Changing a minibinder against a DUF6944 protein

The starting design was a 71-residue minibinder with three helices and a long loop between the second and third. Its target was a DUF6944 family repetitive protein from Bacillales. All structures and binding outcomes described here came from computation, and none from experiment.

Target sequence: MDNRTKALVGSWIQAVGTTMSAISNTSLTIREEAFSSYLDLWGNVLQGTGNALVADSEEELSLDKWGNKIQSTGNLVNVVGFLADVSEEVETELNIKGNLIQSAGGSLSFADALNEDLTESSFYDIYGNLLQIIGNSMQGIAGIKELKSADGELINTIGGWIQAVGSILTLISTIKNV

Starting design: SQEEIMQKLASYVFDLTSPDTPAGRRFDRRLRRRFDRRFGRPRRFDRRPSPDASPDDRPLFELLAEFLDAL

The predicted pose of the binder on its target:
Amino acid sequence: MDNRTKALVGSWIQAVGTTMSAISNTSLTIREEAFSSYLDLWGNVLQGTGNALVADSEEELSLDKWGNKIQSTGNLVNVVGFLADVSEEVETELNIKGNLIQSAGGSLSFADALNEDLTESSFYDIYGNLLQIIGNSMQGIAGIKELKSADGELINTIGGWIQAVGSILTLISTIKNV
Amino acid sequence: SQEEIMQKLASYVFDLTSPDTPAGRRFDRRLRRRFDRRFGRPRRFDRRPSPDASPDDRPLFELLAEFLDAL
């Protein structure tokens, strides 16, 4: 698969995965306990695969390549939280760390986008990465609230959808560049 | 490559979540227990020590280690 195809396919898979996770965290649409958990699990597997594929599409090391590698690592941490036989507290701690790792990776990609010449495409990259940083940080905050026995459900839902919109903007940027 | 490791992970997840296997039924029961704790009672985290890892999770942690080595 050539690098253009890797970037396009990776961006599509990443956007689908983030949208699946956003849906899974929306109580109005998902009330089935097992289905919600399976959907979020697969959302993170797809996000991580998409992010890894985008990173592999870039031949040279860059802030964006490292940003996508780190985002994929955050998705893998979330997957470990879902799959490993650990307490709810440890699962929540892993998901907090996974989301904050994703936010750190998104910050590198954001910095990379700011260094590009301003085009229609770079506009989508800048704001797409910014929204993903915000969304992932909100989901991290939601997890921290849950550890303190506070209700983080709404912040987690909104953060998930902000991340999904951000991922769609980065997908649009990739489509316009290919 | 990291994408190849993520493909191995996807295959592992697919097998683990398969309803026709003992592993898939154990995983499903664990998810259902978590739901009962989250939605059936006042929200409160279990503070008991958890295991760091189990033998059933070894393939998962091996994939994680392989992924981190590929960074």
């Amino acid at each position: 698969m050539d690098n253009r195809t890797k970037a396009l396919v990776g961006s599509w898979i990443q956007a689908v995965g983030t949208t699946m996770s956003a849906i899974s965290n929306t109580s109005l649409t998902i009330r089935e306990e097992a289905f919600s958990s399976y959907l979020d699990l697969w959302g993170n597997v797809l996000q991580g695969t998409g992010n890894a594929l985008v990173a592999d599409s870039e031949e040279e090391l860059s802030l964006d390549k490292w940003g996508n590698k780190i985002q994929s690592t955050g998705n893998l941490v979330n997957v470990v939280g879902f799959l490993a036989d650990v307490s709810e507290e440890v699962e929540t701690e892993l998901n907090i760390k996974g989301n904050l790792i994703q936010s750190a990776g998104g910050s590198l990609s954001f910095a990379d986008a700011l260094n590009e010449d301003l085009t229609e495409s770079s506009f989508y990259d800048i704001y797409g990465n910014l929204l993903q940083i915000i969304g992932n940080s909100m989901q991290g905050i939601a997890g921290i609230k849950e550890l303190k026995s506070a209700d983080g459900e709404l912040i987690n839902t909104i953060g998930g959808w902000i991340q999904a919109v951000g991922s769609i903007l980065t997908l649009i940027s990739t489509i316009k560049n290919v | 490559s990291q994408e190849e490791i993520m493909q191995k992970l996807a295959s592992y997840v697919f097998d683990l979540t398969s309803p026709d296997t003992p592993a898939g039924r154990r995983f499903d029961r664990r998810l259902r227990r978590r739901f009962d704790r989250r939605f059936g009672r006042p929200r409160r985290f279990d503070r008991r020590p958890s295991p760091d890892a189990s033998p059933d999770d070894r393939p998962l942690f091996e994939l994680l280690a392989e992924f981190l080595d590929a960074l």

The binder's first and third helices lay on a largely hydrophobic stretch of the target that included Leu41, Trp42, Leu76, Val80 and Leu83. Its second helix ran past the target's Tyr38 and, together with the long loop, reached an acidic patch around the target's Glu88, Glu91 and Glu146. Each candidate was made from the working design, the best one so far, and compared with it. Changes were always to the binder.

The first candidate changed Arg47 to Tyr, at a loop position with no lasting hold on the target. The result was a predicted loss, and the candidate could not be placed reliably. Direct contacts did not explain this, though the arginine's charge may have helped near the acidic patch.

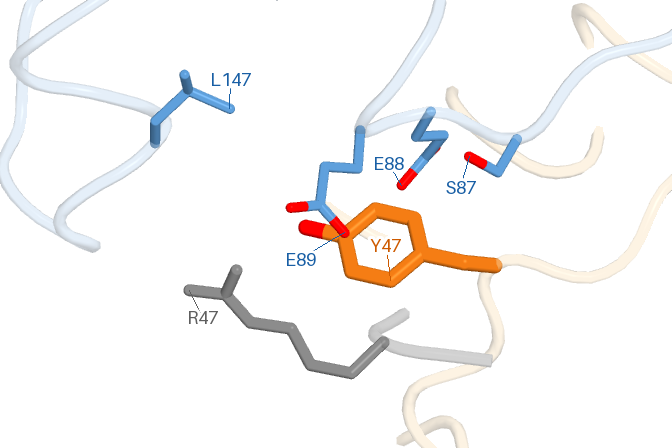
Arg47 to Tyr, overlaid on the earlier pose near the target's Glu88 and Glu89, with the old side chain gray, the new one orange and target residues blue. Throughout, dashed lines are the polar contacts of just the one model drawn; only those that persist from model to model count as bonds in the text.

Asp28 to Phe replaced a second-helix residue that hydrogen bonded to the target's Tyr38. This candidate was predicted to bind more weakly. The new ring rested against Tyr38, but the hydrogen bond was gone, and the binder's Phe27 and Leu31 lost touch with that tyrosine. Ring packing apparently could not replace the polar link.

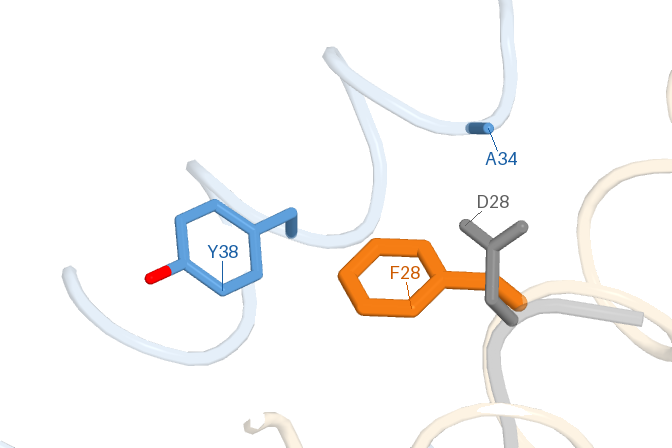
Asp28 to Phe beside the target's Ala34 and Tyr38.

Two second-helix changes came together, Arg37 to Tyr and Phe39 to Met. The arginine had formed a salt bridge with the target's Glu88, while the phenylalanine had no consistent partner. Predicted binding was about the same, so neither was kept. The tyrosine still leaned on Glu88 and the methionine found the target's Ile30, which may have offset the missing salt bridge.

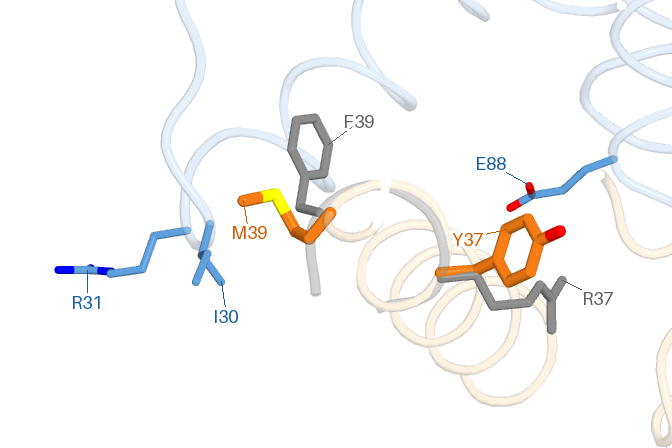
Arg37 to Tyr and Phe39 to Met, with the target's Ile30, Arg31 and Glu88.

Arg38 to Glu reversed the charge of a second-helix residue that only grazed the target's Glu88. It made a poorer predicted binder, with no dependable pose. A carboxylate facing an already acidic surface was plausibly repelled.

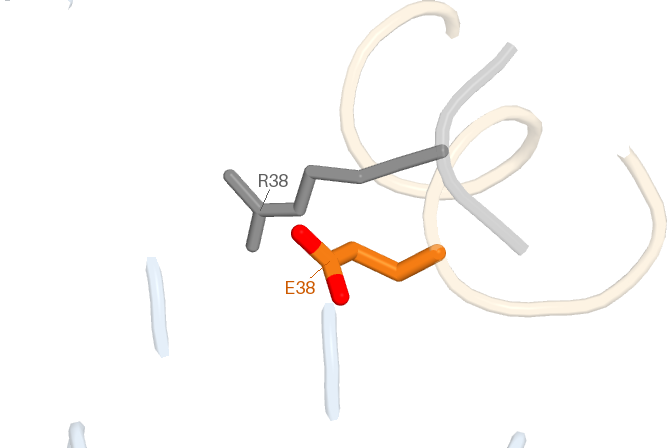
Arg38 to Glu, with no target residue near enough to be drawn.

Asp28 to Leu returned to the hydrogen-bond partner of the target's Tyr38. The change was computed to be strongly unfavorable, and no clear binding arrangement emerged. Like phenylalanine, leucine cannot accept a hydrogen bond from the tyrosine hydroxyl, so both results suggested that this bond mattered.

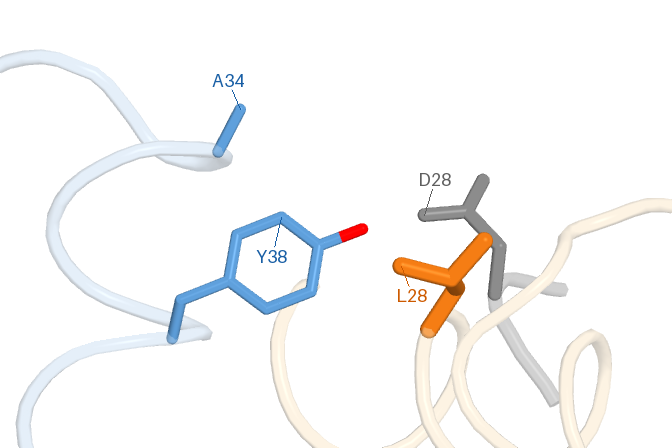
Asp28 to Leu near the target's Ala34 and Tyr38.

In the first helix, Met6 to Arg altered a side chain that lay across the target's Gly48 and Thr49. A large predicted loss followed, and the binder's position became uncertain. Glycine leaves a shallow hollow on a helix surface, which a flexible, nonpolar methionine can fill. Burying a charge there was probably costly.

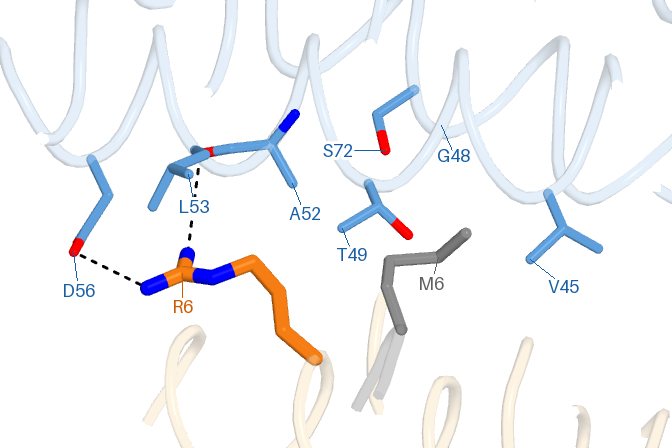
Met6 to Arg among the target's Val45, Gly48, Thr49 and Ala52.

Asp57 to Ser shortened a third-helix residue that touched the target's Ala84 and hydrogen bonded to the backbone of its Asp85. This candidate was predicted to bind worse and lacked a trustworthy pose. Serine may have been too short to reach that backbone.

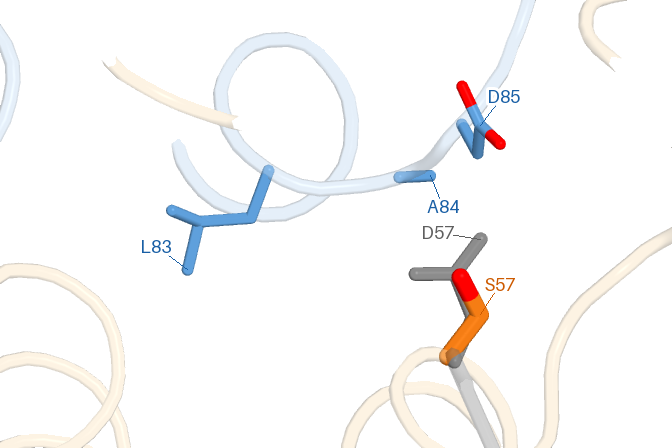
Asp57 to Ser next to the target's Leu83, Ala84 and Asp85.

Met6 to Glu put a negative charge where methionine had covered the target's Gly48 and Thr49. It was a far poorer predicted binder, again without a settled position. Since both signs of charge had fared badly, the likely problem was charge itself at a site suited to a nonpolar group.

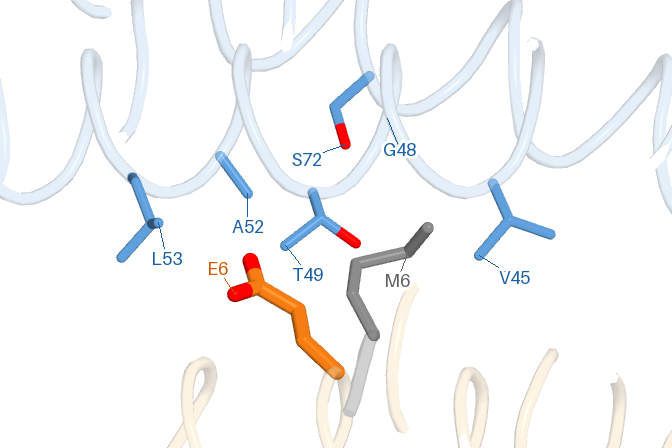
Met6 to Glu facing the target's Gly48, Thr49 and Ala52.

The next candidate combined Arg34 to Ile in the second helix with Phe45 to Pro in the loop. The arginine had hydrogen bonded to the target's backbone at Phe82, Ala84 and Val86 and paired with its Glu91. The phenylalanine had nestled among the target's Glu88, Glu89, Thr92, Glu146 and Leu147. The pair was computed to be highly unfavorable, leaving no credible pose. Isoleucine cannot make those polar bonds, and proline offers less surface while constraining the loop, so either change or both could have been responsible.

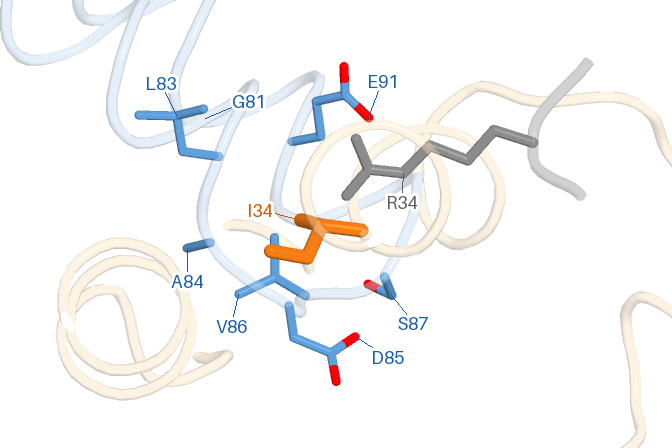
Arg34 to Ile, overlaid on the earlier pose by the target's Ala84, Val86 and Glu91.

Phe27 to Leu trimmed a second-helix side chain that touched the target's Tyr38, Leu41 and Leu83. This candidate was predicted to bind much more tightly and became the working design. Of those three partners, the leucine kept only Leu83, but its neighbors rearranged. The binder's Arg26 gained a salt bridge to the target's Asp85, and the binder's Arg30 traded a backbone hydrogen bond at the target's Leu83 for one at Gly81. The smaller side chain may have let the helix seat more comfortably, improving the fit despite making fewer contacts itself.

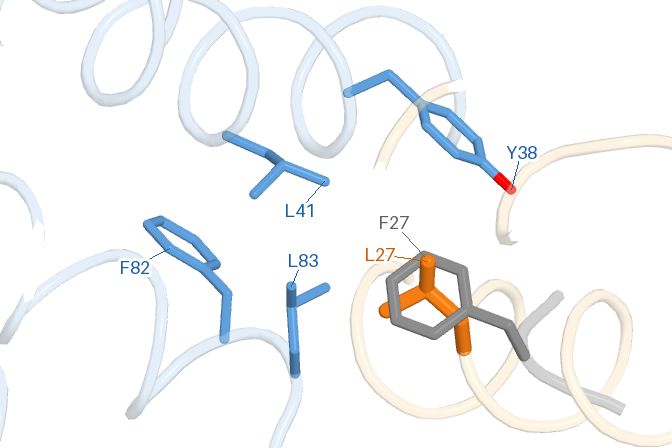
Phe27 to Leu with the target's Tyr38, Leu41, Phe82 and Leu83.

Val13 to Phe enlarged a first-helix residue that sat against the target's Leu41 and Trp42. The outcome was a large predicted loss, with no reliable placement of the binder. The space that held valine was probably too tight for an aromatic ring.

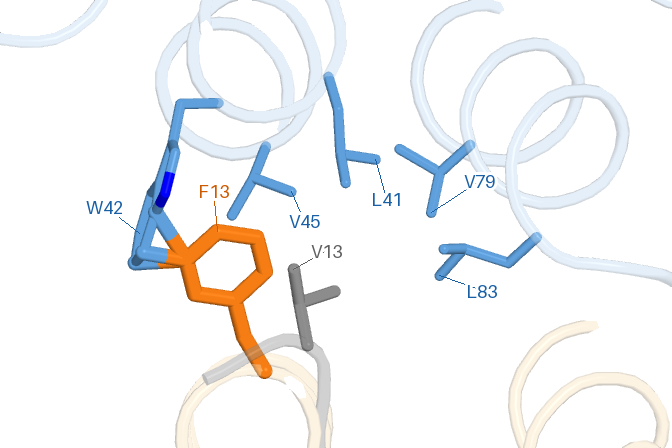
Val13 to Phe amid the target's Leu41, Trp42, Val45 and Leu83.

Arg37 to Leu removed a side chain that by then formed salt bridges with the target's Glu88 and Glu91. The candidate was predicted to bind more weakly. Leucine made no persistent contact, whereas the earlier tyrosine, tested with a second change in the starting design, had still reached Glu88. The position seemed to favor a long side chain with a polar end.

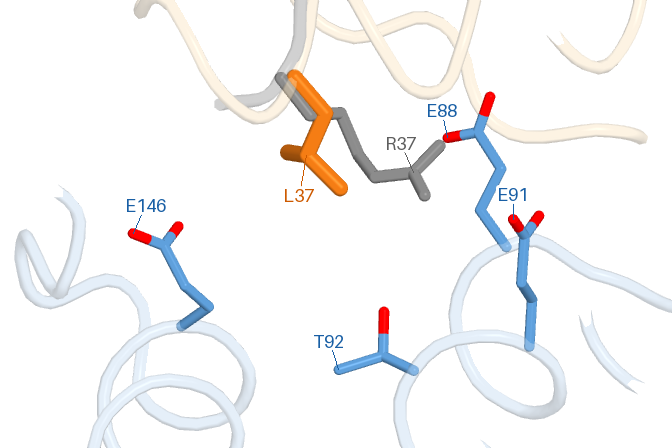
Arg37 to Leu near the target's Glu88, Glu91 and Glu146.

Arg26 to Phe, in the second helix, was paired with Leu60 to Val, in the third. The arginine had held the salt bridge to the target's Asp85, and the leucine had touched its Val80, Leu83 and Ala84. Predicted binding hardly moved, and both changes were set aside. The phenylalanine only brushed Asp85 and the valine no longer reached Ala84, but a new salt bridge from the binder's Arg43 to the target's Asp151 may have compensated.

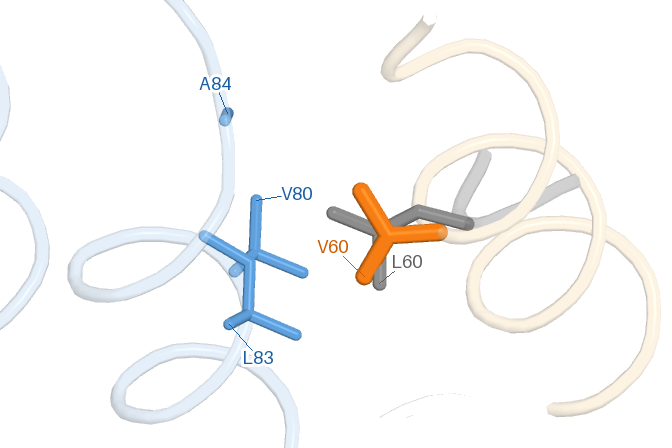
Leu60 to Val against the target's Val80, Leu83 and Ala84.

Another candidate joined Gln2 to Met with Phe39 to Leu. Near the start of the first helix, the glutamine had touched the target's Lys69. The phenylalanine had by this stage settled against the target's Asn25, Thr26, Ser27 and Glu153. Together the changes were computed to be unfavorable. Methionine kept the Lys69 contact, while leucine left the ring's partners for the target's Ile30, and the binder's Arg47 lost a salt bridge to the target's Glu89. Giving up the ring's broad contact was a plausible cause, though the two changes were not separated.

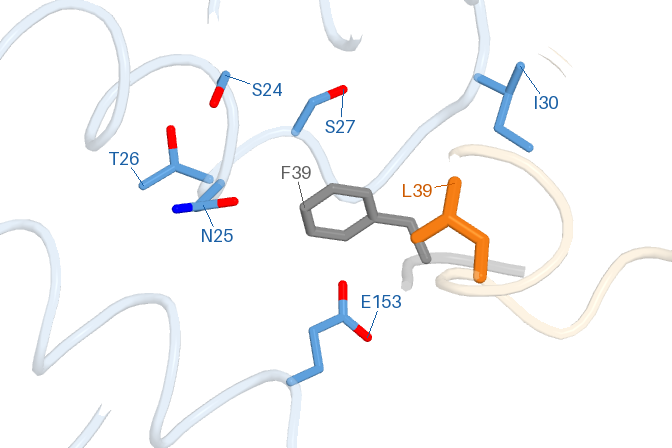
Phe39 to Leu by the target's Asn25, Thr26, Ser27, Ile30 and Glu153.

Thr17 to Gln in the first helix came with Phe35 to His in the second. The threonine had touched the target's Tyr38, and the phenylalanine its Ile30, Glu33 and Ser36. This was a predicted gain, and both changes joined Leu27 in the working design. Glutamine stayed against Tyr38 and added a hydrogen bond to the target's Trp42, while histidine kept only Glu33. The binder's Arg43 also gained salt bridges to the target's Asp151 and Glu153. Glutamine's longer reach and a more polar ring beside a glutamate could each have helped, but neither was tested alone.

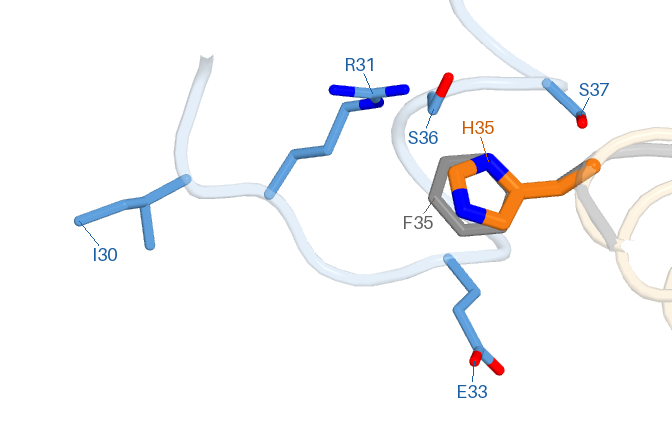
Phe35 to His alongside the target's Ile30, Glu33 and Ser36.

Arg30 to Lys exchanged one basic residue for another in the second helix. The arginine had hydrogen bonded to the target's backbone at Gly81, Ala84 and Val86 and paired with its Glu91. There was no appreciable change in predicted binding, and arginine stayed. Lysine preserved the salt bridge and bonded to the backbone at Gly81 and Phe82, suggesting that either long, positive side chain could serve.

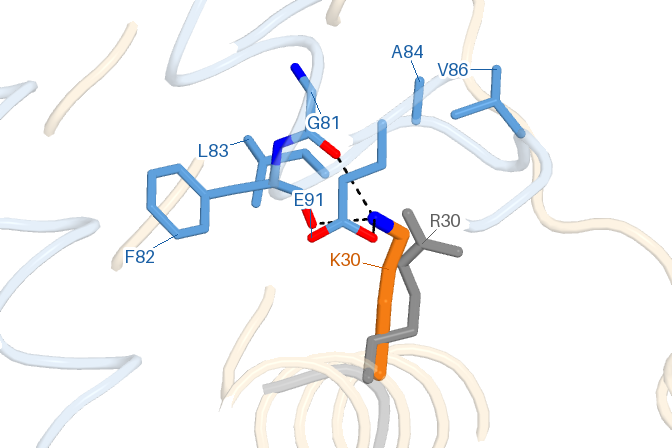
Arg30 to Lys with the target's Gly81, Phe82, Ala84, Val86 and Glu91.

Glu3 to Ala cut back a first-helix residue lying on the target's Ala52 and Leu53. The change was computed to be roughly neutral and was not adopted. Alanine touched the same two residues, so the glutamate's acidic tip probably contributed little.

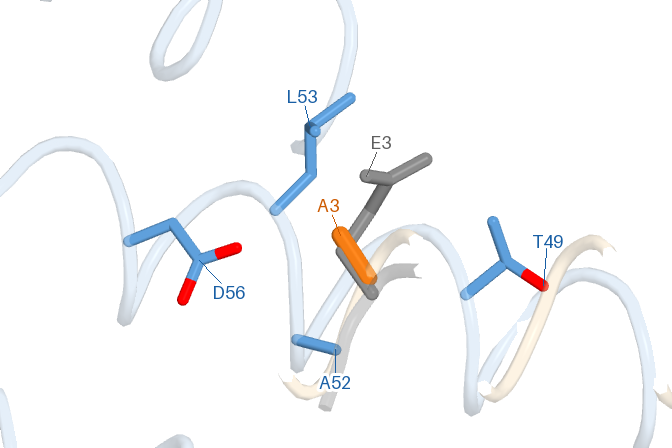
Glu3 to Ala near the target's Ala52, Leu53 and Asp56.

The best design overall carried Thr17 to Gln, Phe27 to Leu and Phe35 to His. It was predicted to bind far better than the starting design, and its interface was modelled with confidence.

Final design: SQEEIMQKLASYVFDLQSPDTPAGRRLDRRLRRRHDRRFGRPRRFDRRPSPDASPDDRPLFELLAEFLDAL

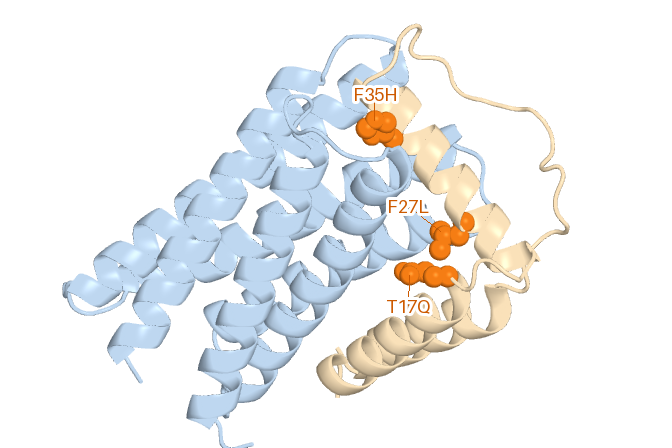
The whole final complex, with the target pale blue, the binder pale orange and the side chains that differ from the start as orange spheres.

On the target's hydrophobic face, the predictions favor nonpolar side chains of fitting size: the binder's Met6 over the target's Gly48 and Thr49, a compact Val13 against its Leu41 and Trp42, and Leu27 against its Leu83. The binder's Leu60, Phe61, Leu64 and Phe67 extend that surface, although only the first was varied. The predictions also favor well-placed polar groups, with the binder's Asp28 bonding to the target's Tyr38 and Asp57 to the backbone of its Asp85. Gln17 and His35 are supported only as a pair.

Toward the target's acidic patch, the predictions favor long, mostly basic side chains: arginine or lysine at binder position 30, and arginines at 37, 38 and 47. The binder's Arg34, Phe39 and Phe45 look worth keeping too, though each was changed only alongside another residue. The predictions argue against a charge at position 6, an aromatic ring at 13 or 27, a hydrophobic replacement at 28, leucine at 37, an acid at 38 and a short serine at 57.